Reshaping an antibody against a Curtobacterium HEPN domain protein

The surface covered by this antibody was mostly helical: the last helix of the target, the tail that follows it, and part of a neighbouring helix. It offered a mix of hydrophobic side chains, charged groups and accessible backbone. The target was a HEPN domain-containing protein from Curtobacterium, possibly one domain of a longer chain, and the binder was an Fv, a pair of heavy and light variable domains. All the structures and binding effects described here were computed, and none was measured.

Target sequence: MYVESTSHADWKAAGANAVLGGIAASDAICGALLGHHHLGEDHAAARRLLDQACAPDTRPGQHFKRLTDEKTHFQYSSSRVTQEKTRTLVTALERLVSTLHDRI

Starting antibody: VH: EVKLVESGGGLVKPGGSLKLSCTASGITLSQYHMSWVRQIPEKRLEWVASIAANSNIYYPDSVKGRFTISRDNVRNILYLQMSSLRSEDTALYYCARLRTHGYWGQGTLVTVSS VL: DIVMTQAAFSNPVTLGTSASISCRSTKSLPKFYGIIYLYWYLQKPGQSPQLLIYQATKRASGVPDRFSSSGSGTDFTLRISRVEAEDVGVYYCAQTATTSPTFGGGTKLEIK

Antibody residues carry H: for the heavy chain or L: for the light chain, and target residues have no prefix. Numbering runs sequentially along each chain and follows no antibody scheme.

In the starting model, the heavy chain gathered around the target's end, from His101 to Ile104, with H:Arg97 forming a salt bridge to Asp102. The light chain lay further back along the helix, near Glu94, Val97 and Ser98. In each round, a script made swaps in the parent sequence, the best design so far, and the variant was compared with that parent.

The first round changed H:Arg99 to Gly and L:Phe32 to Tyr. The variant was predicted to bind far more weakly. H:Arg99, in CDR-H3, had hydrogen bonded to the backbone of His101 and Ile104, while L:Phe32, in CDR-L1, only grazed Val97. The variant could not be placed reliably on the target, and neither swap could be blamed individually.

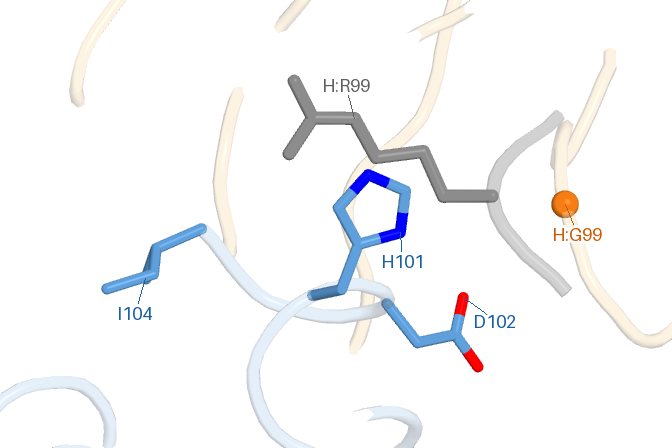
H:Arg99 to Gly near His101, Asp102 and Ile104, with the variant laid onto the earlier pose, the old side chain gray, the new one orange and target residues blue. The close-ups each come from a single predicted structure, whose polar contacts are dashed; the text goes by what most predictions agree on, which may be fewer bonds.

Round two paired H:Arg99 to Thr with L:Tyr39 to Leu, and predicted binding was greatly reduced. Threonine lacks arginine's reach and charge, and leucine removed an aromatic ring at the fringe of His101. With no dependable model of the complex, their effects could not be separated.

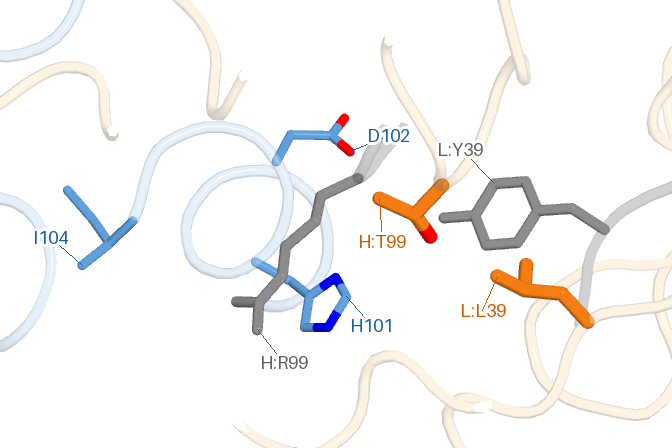
H:Arg99 to Thr and L:Tyr39 to Leu, with His101, Asp102 and Ile104.

In round three, L:Tyr37 to Val gave a poorer predicted binder. This CDR-L1 tyrosine had rested against His101. With valine, the antibody sat differently and the position met Ile104 instead, suggesting that a short, branched side chain could not hold the original arrangement.

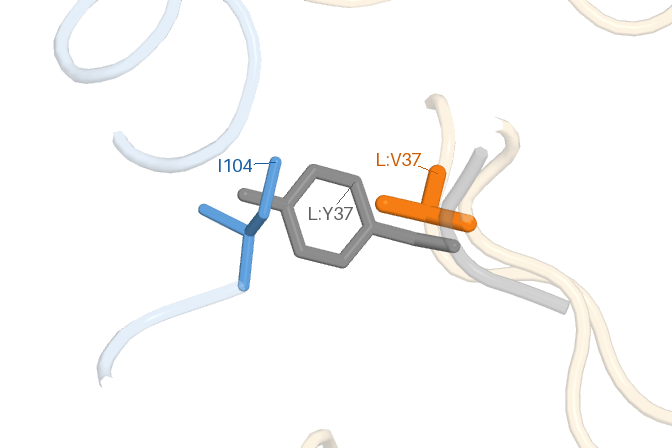
L:Tyr37 to Val beside Ile104, with the old binder laid onto the new pose.

Round four combined H:Ser30 to Val with L:Ile35 to His, and came out behind in the prediction. H:30 made no lasting target contact in either form. The histidine lay against Glu94 and Val97 as the isoleucine had, but a polar ring may suit valine's hydrocarbon surface less well. Elsewhere, CDR-L1 gained contact with Leu100 and His101 and lost Leu93, while H:His33 lost its backbone hydrogen bond to Arg103.

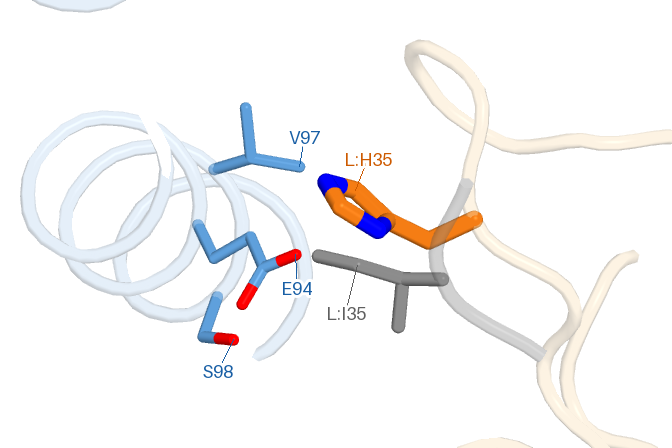
L:Ile35 to His beside Glu94, Val97 and Ser98.

Round five tried H:Asn54 to Ala, which was expected to reduce affinity. The CDR-H2 asparagine had leaned on Ile104, whereas alanine merely brushed Ala32 and Arg103. The backbone bond from H:His33 to Arg103 also disappeared, so trimming this side chain may have loosened the fit around the tail.

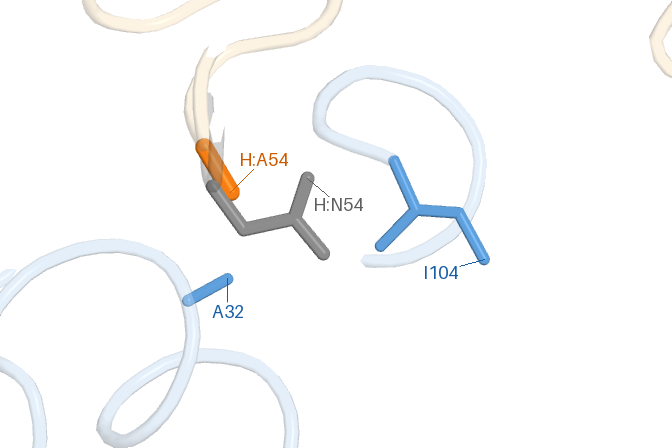
H:Asn54 to Ala near Ala32 and Ile104.

With H:Tyr32 to Glu in round six, the antibody was a much poorer predicted binder. The CDR-H1 ring had covered Asp102 and Arg103, and without it no convincing complex emerged. Glutamate probably both removed a broad packing surface and brought a negative charge too close to Asp102.

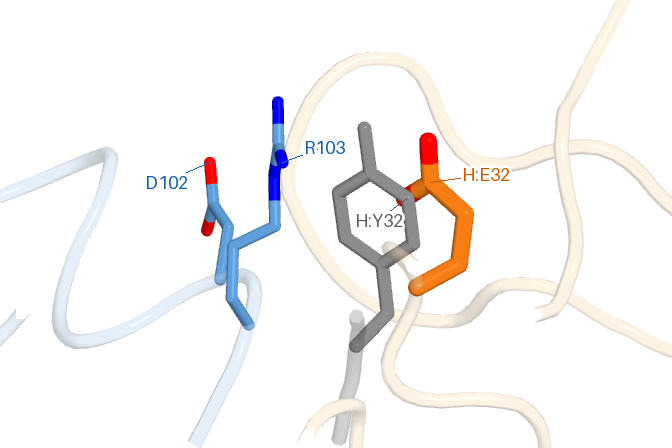
H:Tyr32 to Glu beside Asp102 and Arg103.

Round seven changed H:Ser30 to Tyr and L:Tyr37 to Trp, leaving predicted binding essentially unchanged. H:30 still had no steady partner. Tryptophan kept the contact with His101 and extended to Val97, although the H:His33 backbone bond to Arg103 was lost. There was evidently room for a larger ring, but the parent sequence stayed.

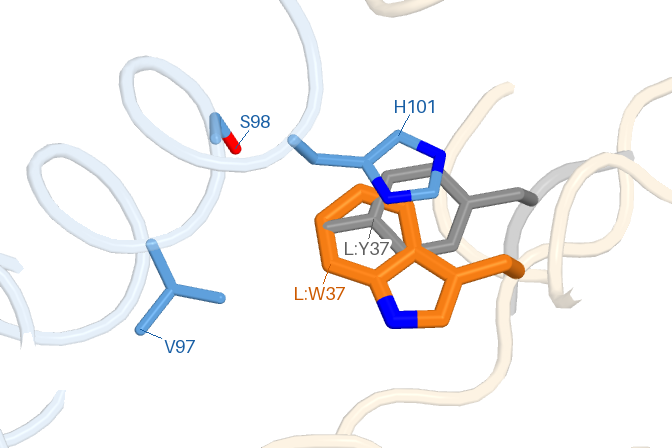
L:Tyr37 to Trp with Val97, Ser98 and His101.

Round eight brought H:Asn54 to Phe together with H:Thr100 to Lys, and fell far behind in the prediction. The old residues had touched Ile104 and Asp102, respectively. Lysine near aspartate looks attractive on paper, but both replacements were bulkier and either might have crowded the site. The model was too uncertain to say.

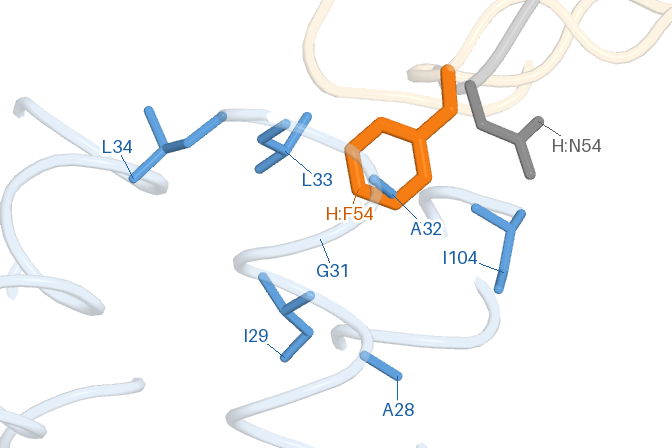
H:Asn54 to Phe laid onto the earlier pose, near Ala28, Ile29, Gly31, Ala32, Leu33, Leu34 and Ile104.

In round nine, H:His33 to Arg and L:Tyr37 to Phe were together expected to enhance affinity. The histidine, in CDR-H1, had paired its backbone with Asp102 and Arg103. Arginine kept the Asp102 bond and traded the Arg103 contacts for Ile104, lying against it and hydrogen bonding to its backbone. A long, positive side chain plausibly suited the end of the target chain. Phenylalanine still met His101, which also gained a hydrogen bond from H:Arg99. Both swaps entered the parent sequence, with the credit undivided.

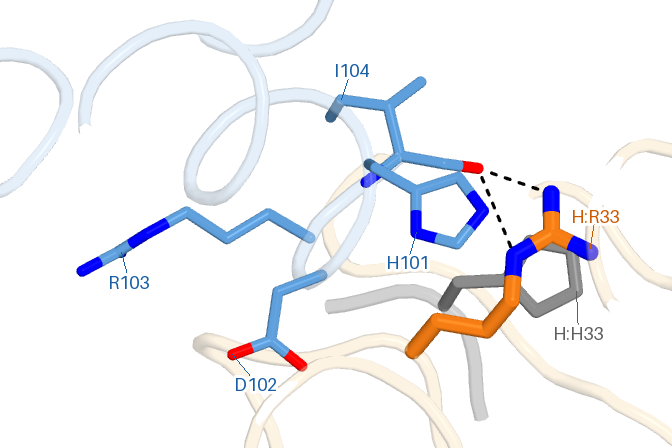
H:His33 to Arg alongside His101, Asp102, Arg103 and Ile104.

Round ten took H:Arg33 to Leu, and predicted binding dropped sharply. Leucine could not reproduce the side-chain hydrogen bond to Ile104, and its branched bulk may have fitted badly so near the backbone pairing with Asp102. No trustworthy placement was found to check that idea.

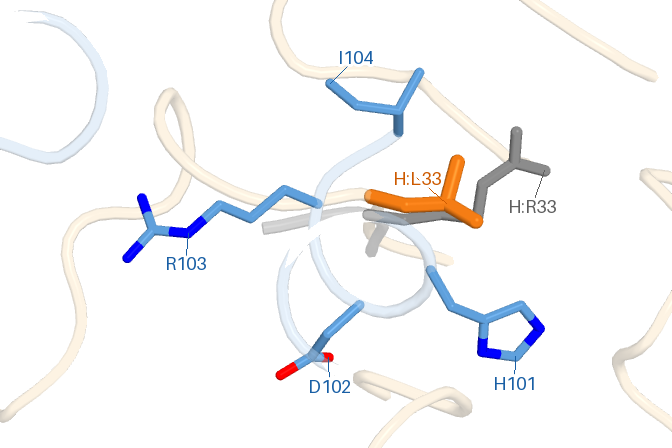
H:Arg33 to Leu laid onto the earlier pose, with His101, Asp102, Arg103 and Ile104.

The swap in round eleven was H:Asn54 to Ser, which was predicted to bind much more weakly. In this parent, asparagine only skimmed Ala32, Leu33 and Ile104, and serine's contacts were similarly faint. H:Thr100 lost touch with Asp102, while L:Tyr39 gained a hydrogen bond to His101. These small shifts did not explain so large a loss.

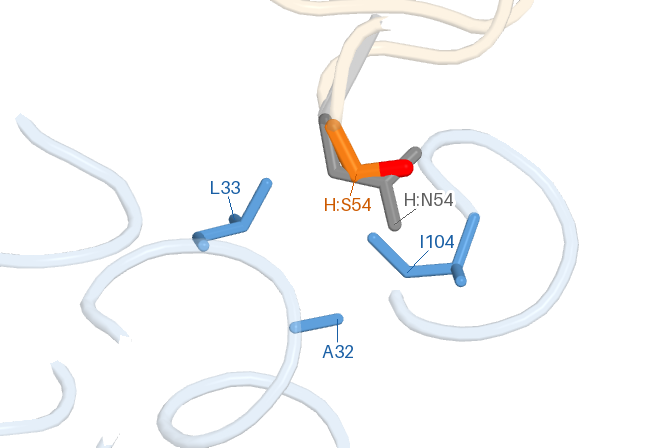
H:Asn54 to Ser near Ala32, Leu33 and Ile104.

Round twelve joined H:Asn54 to Tyr with H:Arg99 to Asn, giving a far poorer predicted binder. Tyrosine settled against Leu33. The new asparagine still hydrogen bonded to His101, but lacked the arginine's bond to its backbone and its packing against His101 and Asp102. H:Thr100 also left Asp102, and L:Thr96 lost a hydrogen bond to His101. The added hydrophobic contact apparently could not make up for this.

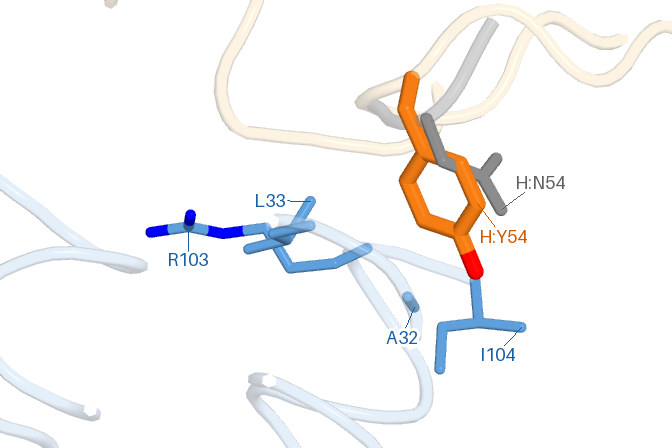
H:Asn54 to Tyr with Ala32, Leu33, Arg103 and Ile104.

Round thirteen tested H:Arg33 to Trp, which was expected to reduce affinity greatly. The antibody shifted to another pose, with tryptophan against Leu34 and Gly35 and the position's bonds to Asp102 and Ile104 gone. The rigid ring was probably too large to fit beside the tail.

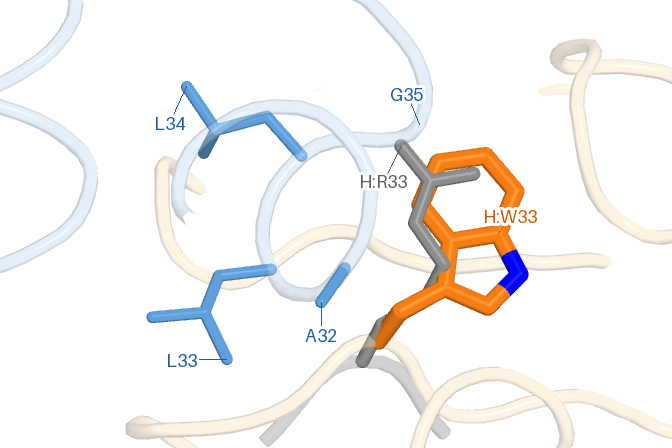
H:Arg33 to Trp near Ala32, Leu33, Leu34 and Gly35, with the old binder laid onto the new pose.

After H:Arg33 to Ala in round fourteen, predicted binding was about the same. Alanine gave up Ile104 but retained the backbone bond to Asp102. Some packing against Asp102 and Val97 was lost, while H:Asn54 gained a hydrogen bond to the backbone of Ala32 and the H:Thr100 backbone gained one to Asp102. The parent sequence stayed, but the result suggested that leucine and tryptophan had suffered more from their shape than from the missing charge.

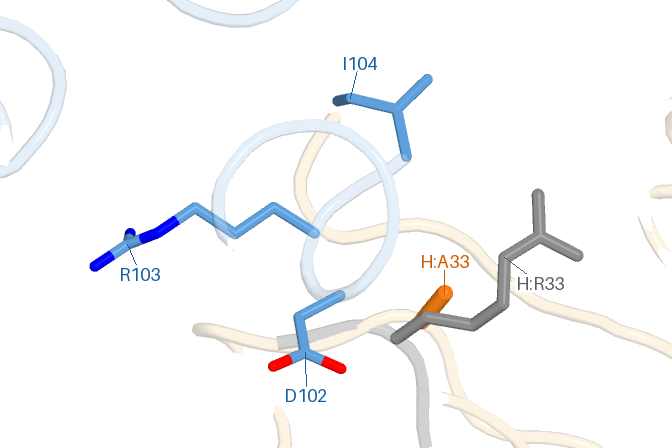
H:Arg33 to Ala beside Asp102, Arg103 and Ile104.

Round fifteen changed H:Arg33 to Lys and came out level in the prediction. Lysine, also long, flexible and positive, reproduced arginine's contacts with Asp102 and Ile104, amid some reshuffling in CDR-H3 and CDR-L1. Arginine remained in the parent sequence.

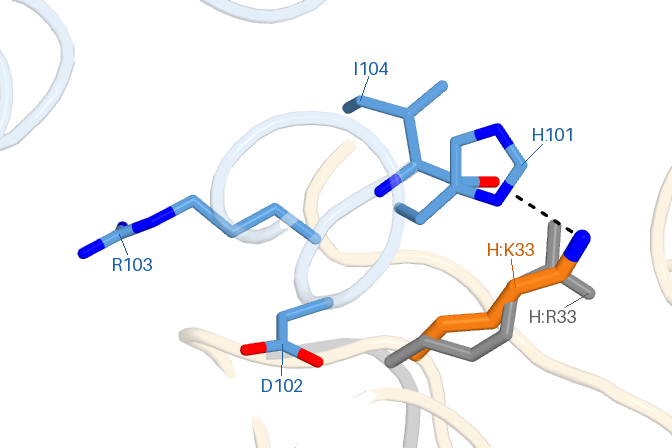
H:Arg33 to Lys alongside His101, Asp102, Arg103 and Ile104.

Round sixteen made two light-chain swaps, L:Phe37 to Arg and L:Thr96 to Ser, and the variant was predicted to bind more tightly. Arginine lay against His101 as the ring had, perhaps because its flat guanidinium group can stand in for an aromatic face. Serine, in CDR-L3, dropped the threonine's hydrogen bonds to His101. Meanwhile H:Thr100 reached Ser98, H:His101 bonded to Asp102 and L:Phe32 met Ala24, though H:Arg99 left Asp102 and L:Tyr33 left Val97. The gain may have come from this resettling, and both swaps were carried forward.

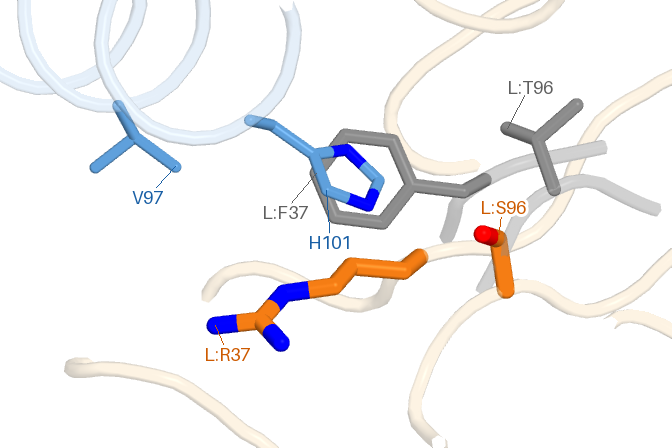
L:Phe37 to Arg and L:Thr96 to Ser, with Val97 and His101.

In round seventeen, H:Ile57 to Thr and L:Arg37 to Tyr came out far behind in the prediction. H:57, in CDR-H2, had no steady target contact either way, and tyrosine still rested on His101. The contacts just gained by H:Thr100, H:His101 and L:Phe32 vanished, while others appeared with Leu93, Asp102 and Arg103. This hinted that L:Arg37 supported the newer arrangement, although an indirect effect of the heavy-chain swap remained possible.

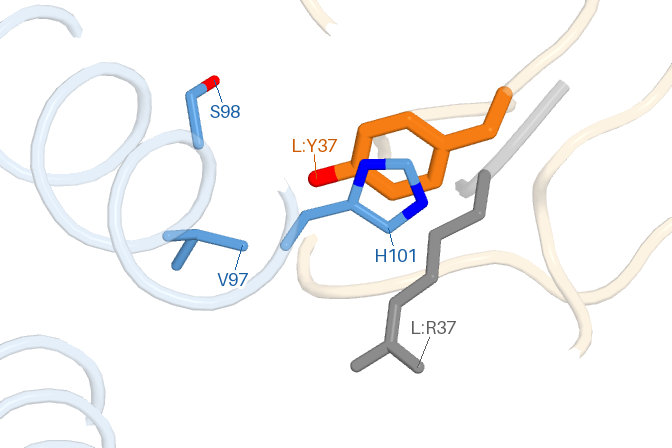
L:Arg37 to Tyr with Val97, Ser98 and His101.

Round eighteen changed H:Arg99 to Gly on its own, and predicted binding was improved. The arginine had lain against His101 and bonded to its backbone, whereas glycine hardly reached Asp102. Yet neighbouring H:Thr100 now hydrogen bonded to Asp102 through both backbone and side chain, as H:His101 let go, and H:Asn54 bonded to the backbone of Ala32. Glycine may have given CDR-H3 the room or flexibility to settle. The swap was kept. It had also been part of the large predicted loss in round one, but with a different parent and an accompanying swap.

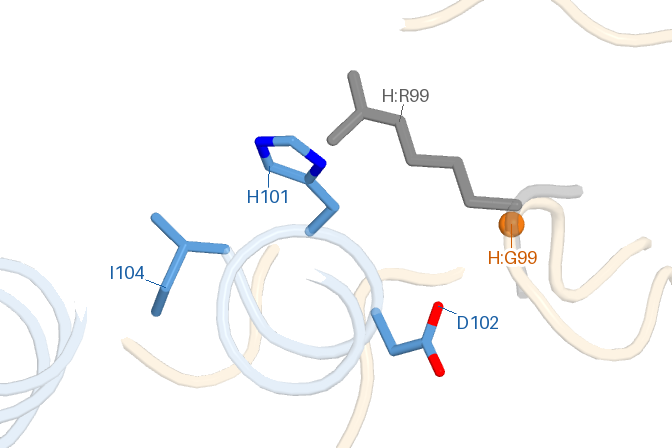
H:Arg99 to Gly near His101, Asp102 and Ile104.

That variant was the best overall, a far better predicted binder than the start, with a confidently modelled interface. It carried H:His33 to Arg, H:Arg99 to Gly, L:Tyr37 to Arg and L:Thr96 to Ser.

Final antibody: VH: EVKLVESGGGLVKPGGSLKLSCTASGITLSQYRMSWVRQIPEKRLEWVASIAANSNIYYPDSVKGRFTISRDNVRNILYLQMSSLRSEDTALYYCARLGTHGYWGQGTLVTVSS VL: DIVMTQAAFSNPVTLGTSASISCRSTKSLPKFYGIIRLYWYLQKPGQSPQLLIYQATKRASGVPDRFSSSGSGTDFTLRISRVEAEDVGVYYCAQSATTSPTFGGGTKLEIK

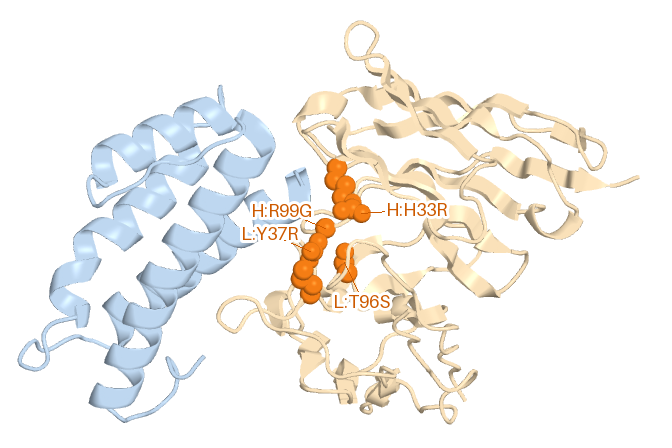
The whole final complex, with the target pale blue, the binder pale orange and the side chains that differ from the start as orange spheres.

The predictions favored a heavy chain that held the target's tail by its backbone and surrounded Asp102. H:Arg33 and H:Ala53 supplied the backbone pairing, while Asp102 met an aromatic ring at H:Tyr32, a positive charge at H:Arg97 and a small hydroxyl side chain at H:Thr100. At H:33, arginine, lysine and alanine served about equally. Asparagine was preferred at H:54, and glycine at H:99 once the other swaps were in place.

Along the helices, the predictions favored a broad or long side chain against His101 at L:37, with arginine in the best design. L:Phe32, L:Tyr33 and L:Ile35 covered the largely hydrophobic patch around Leu20, Ala24, Leu93 and Val97. L:Gln55 hydrogen bonded to Ser98 and L:Lys58 formed a salt bridge with Glu94, although neither position was varied.

The predictions disfavored glutamate at H:32, leucine or tryptophan at H:33, valine at L:37 and smaller side chains at H:54. Aromatic rings at H:54 and histidine at L:35 also fared poorly, but only as parts of pairs. Above all, they favored side chains that let the loops sit closely around Asp102 and the target's tail, even when that meant giving up a direct contact.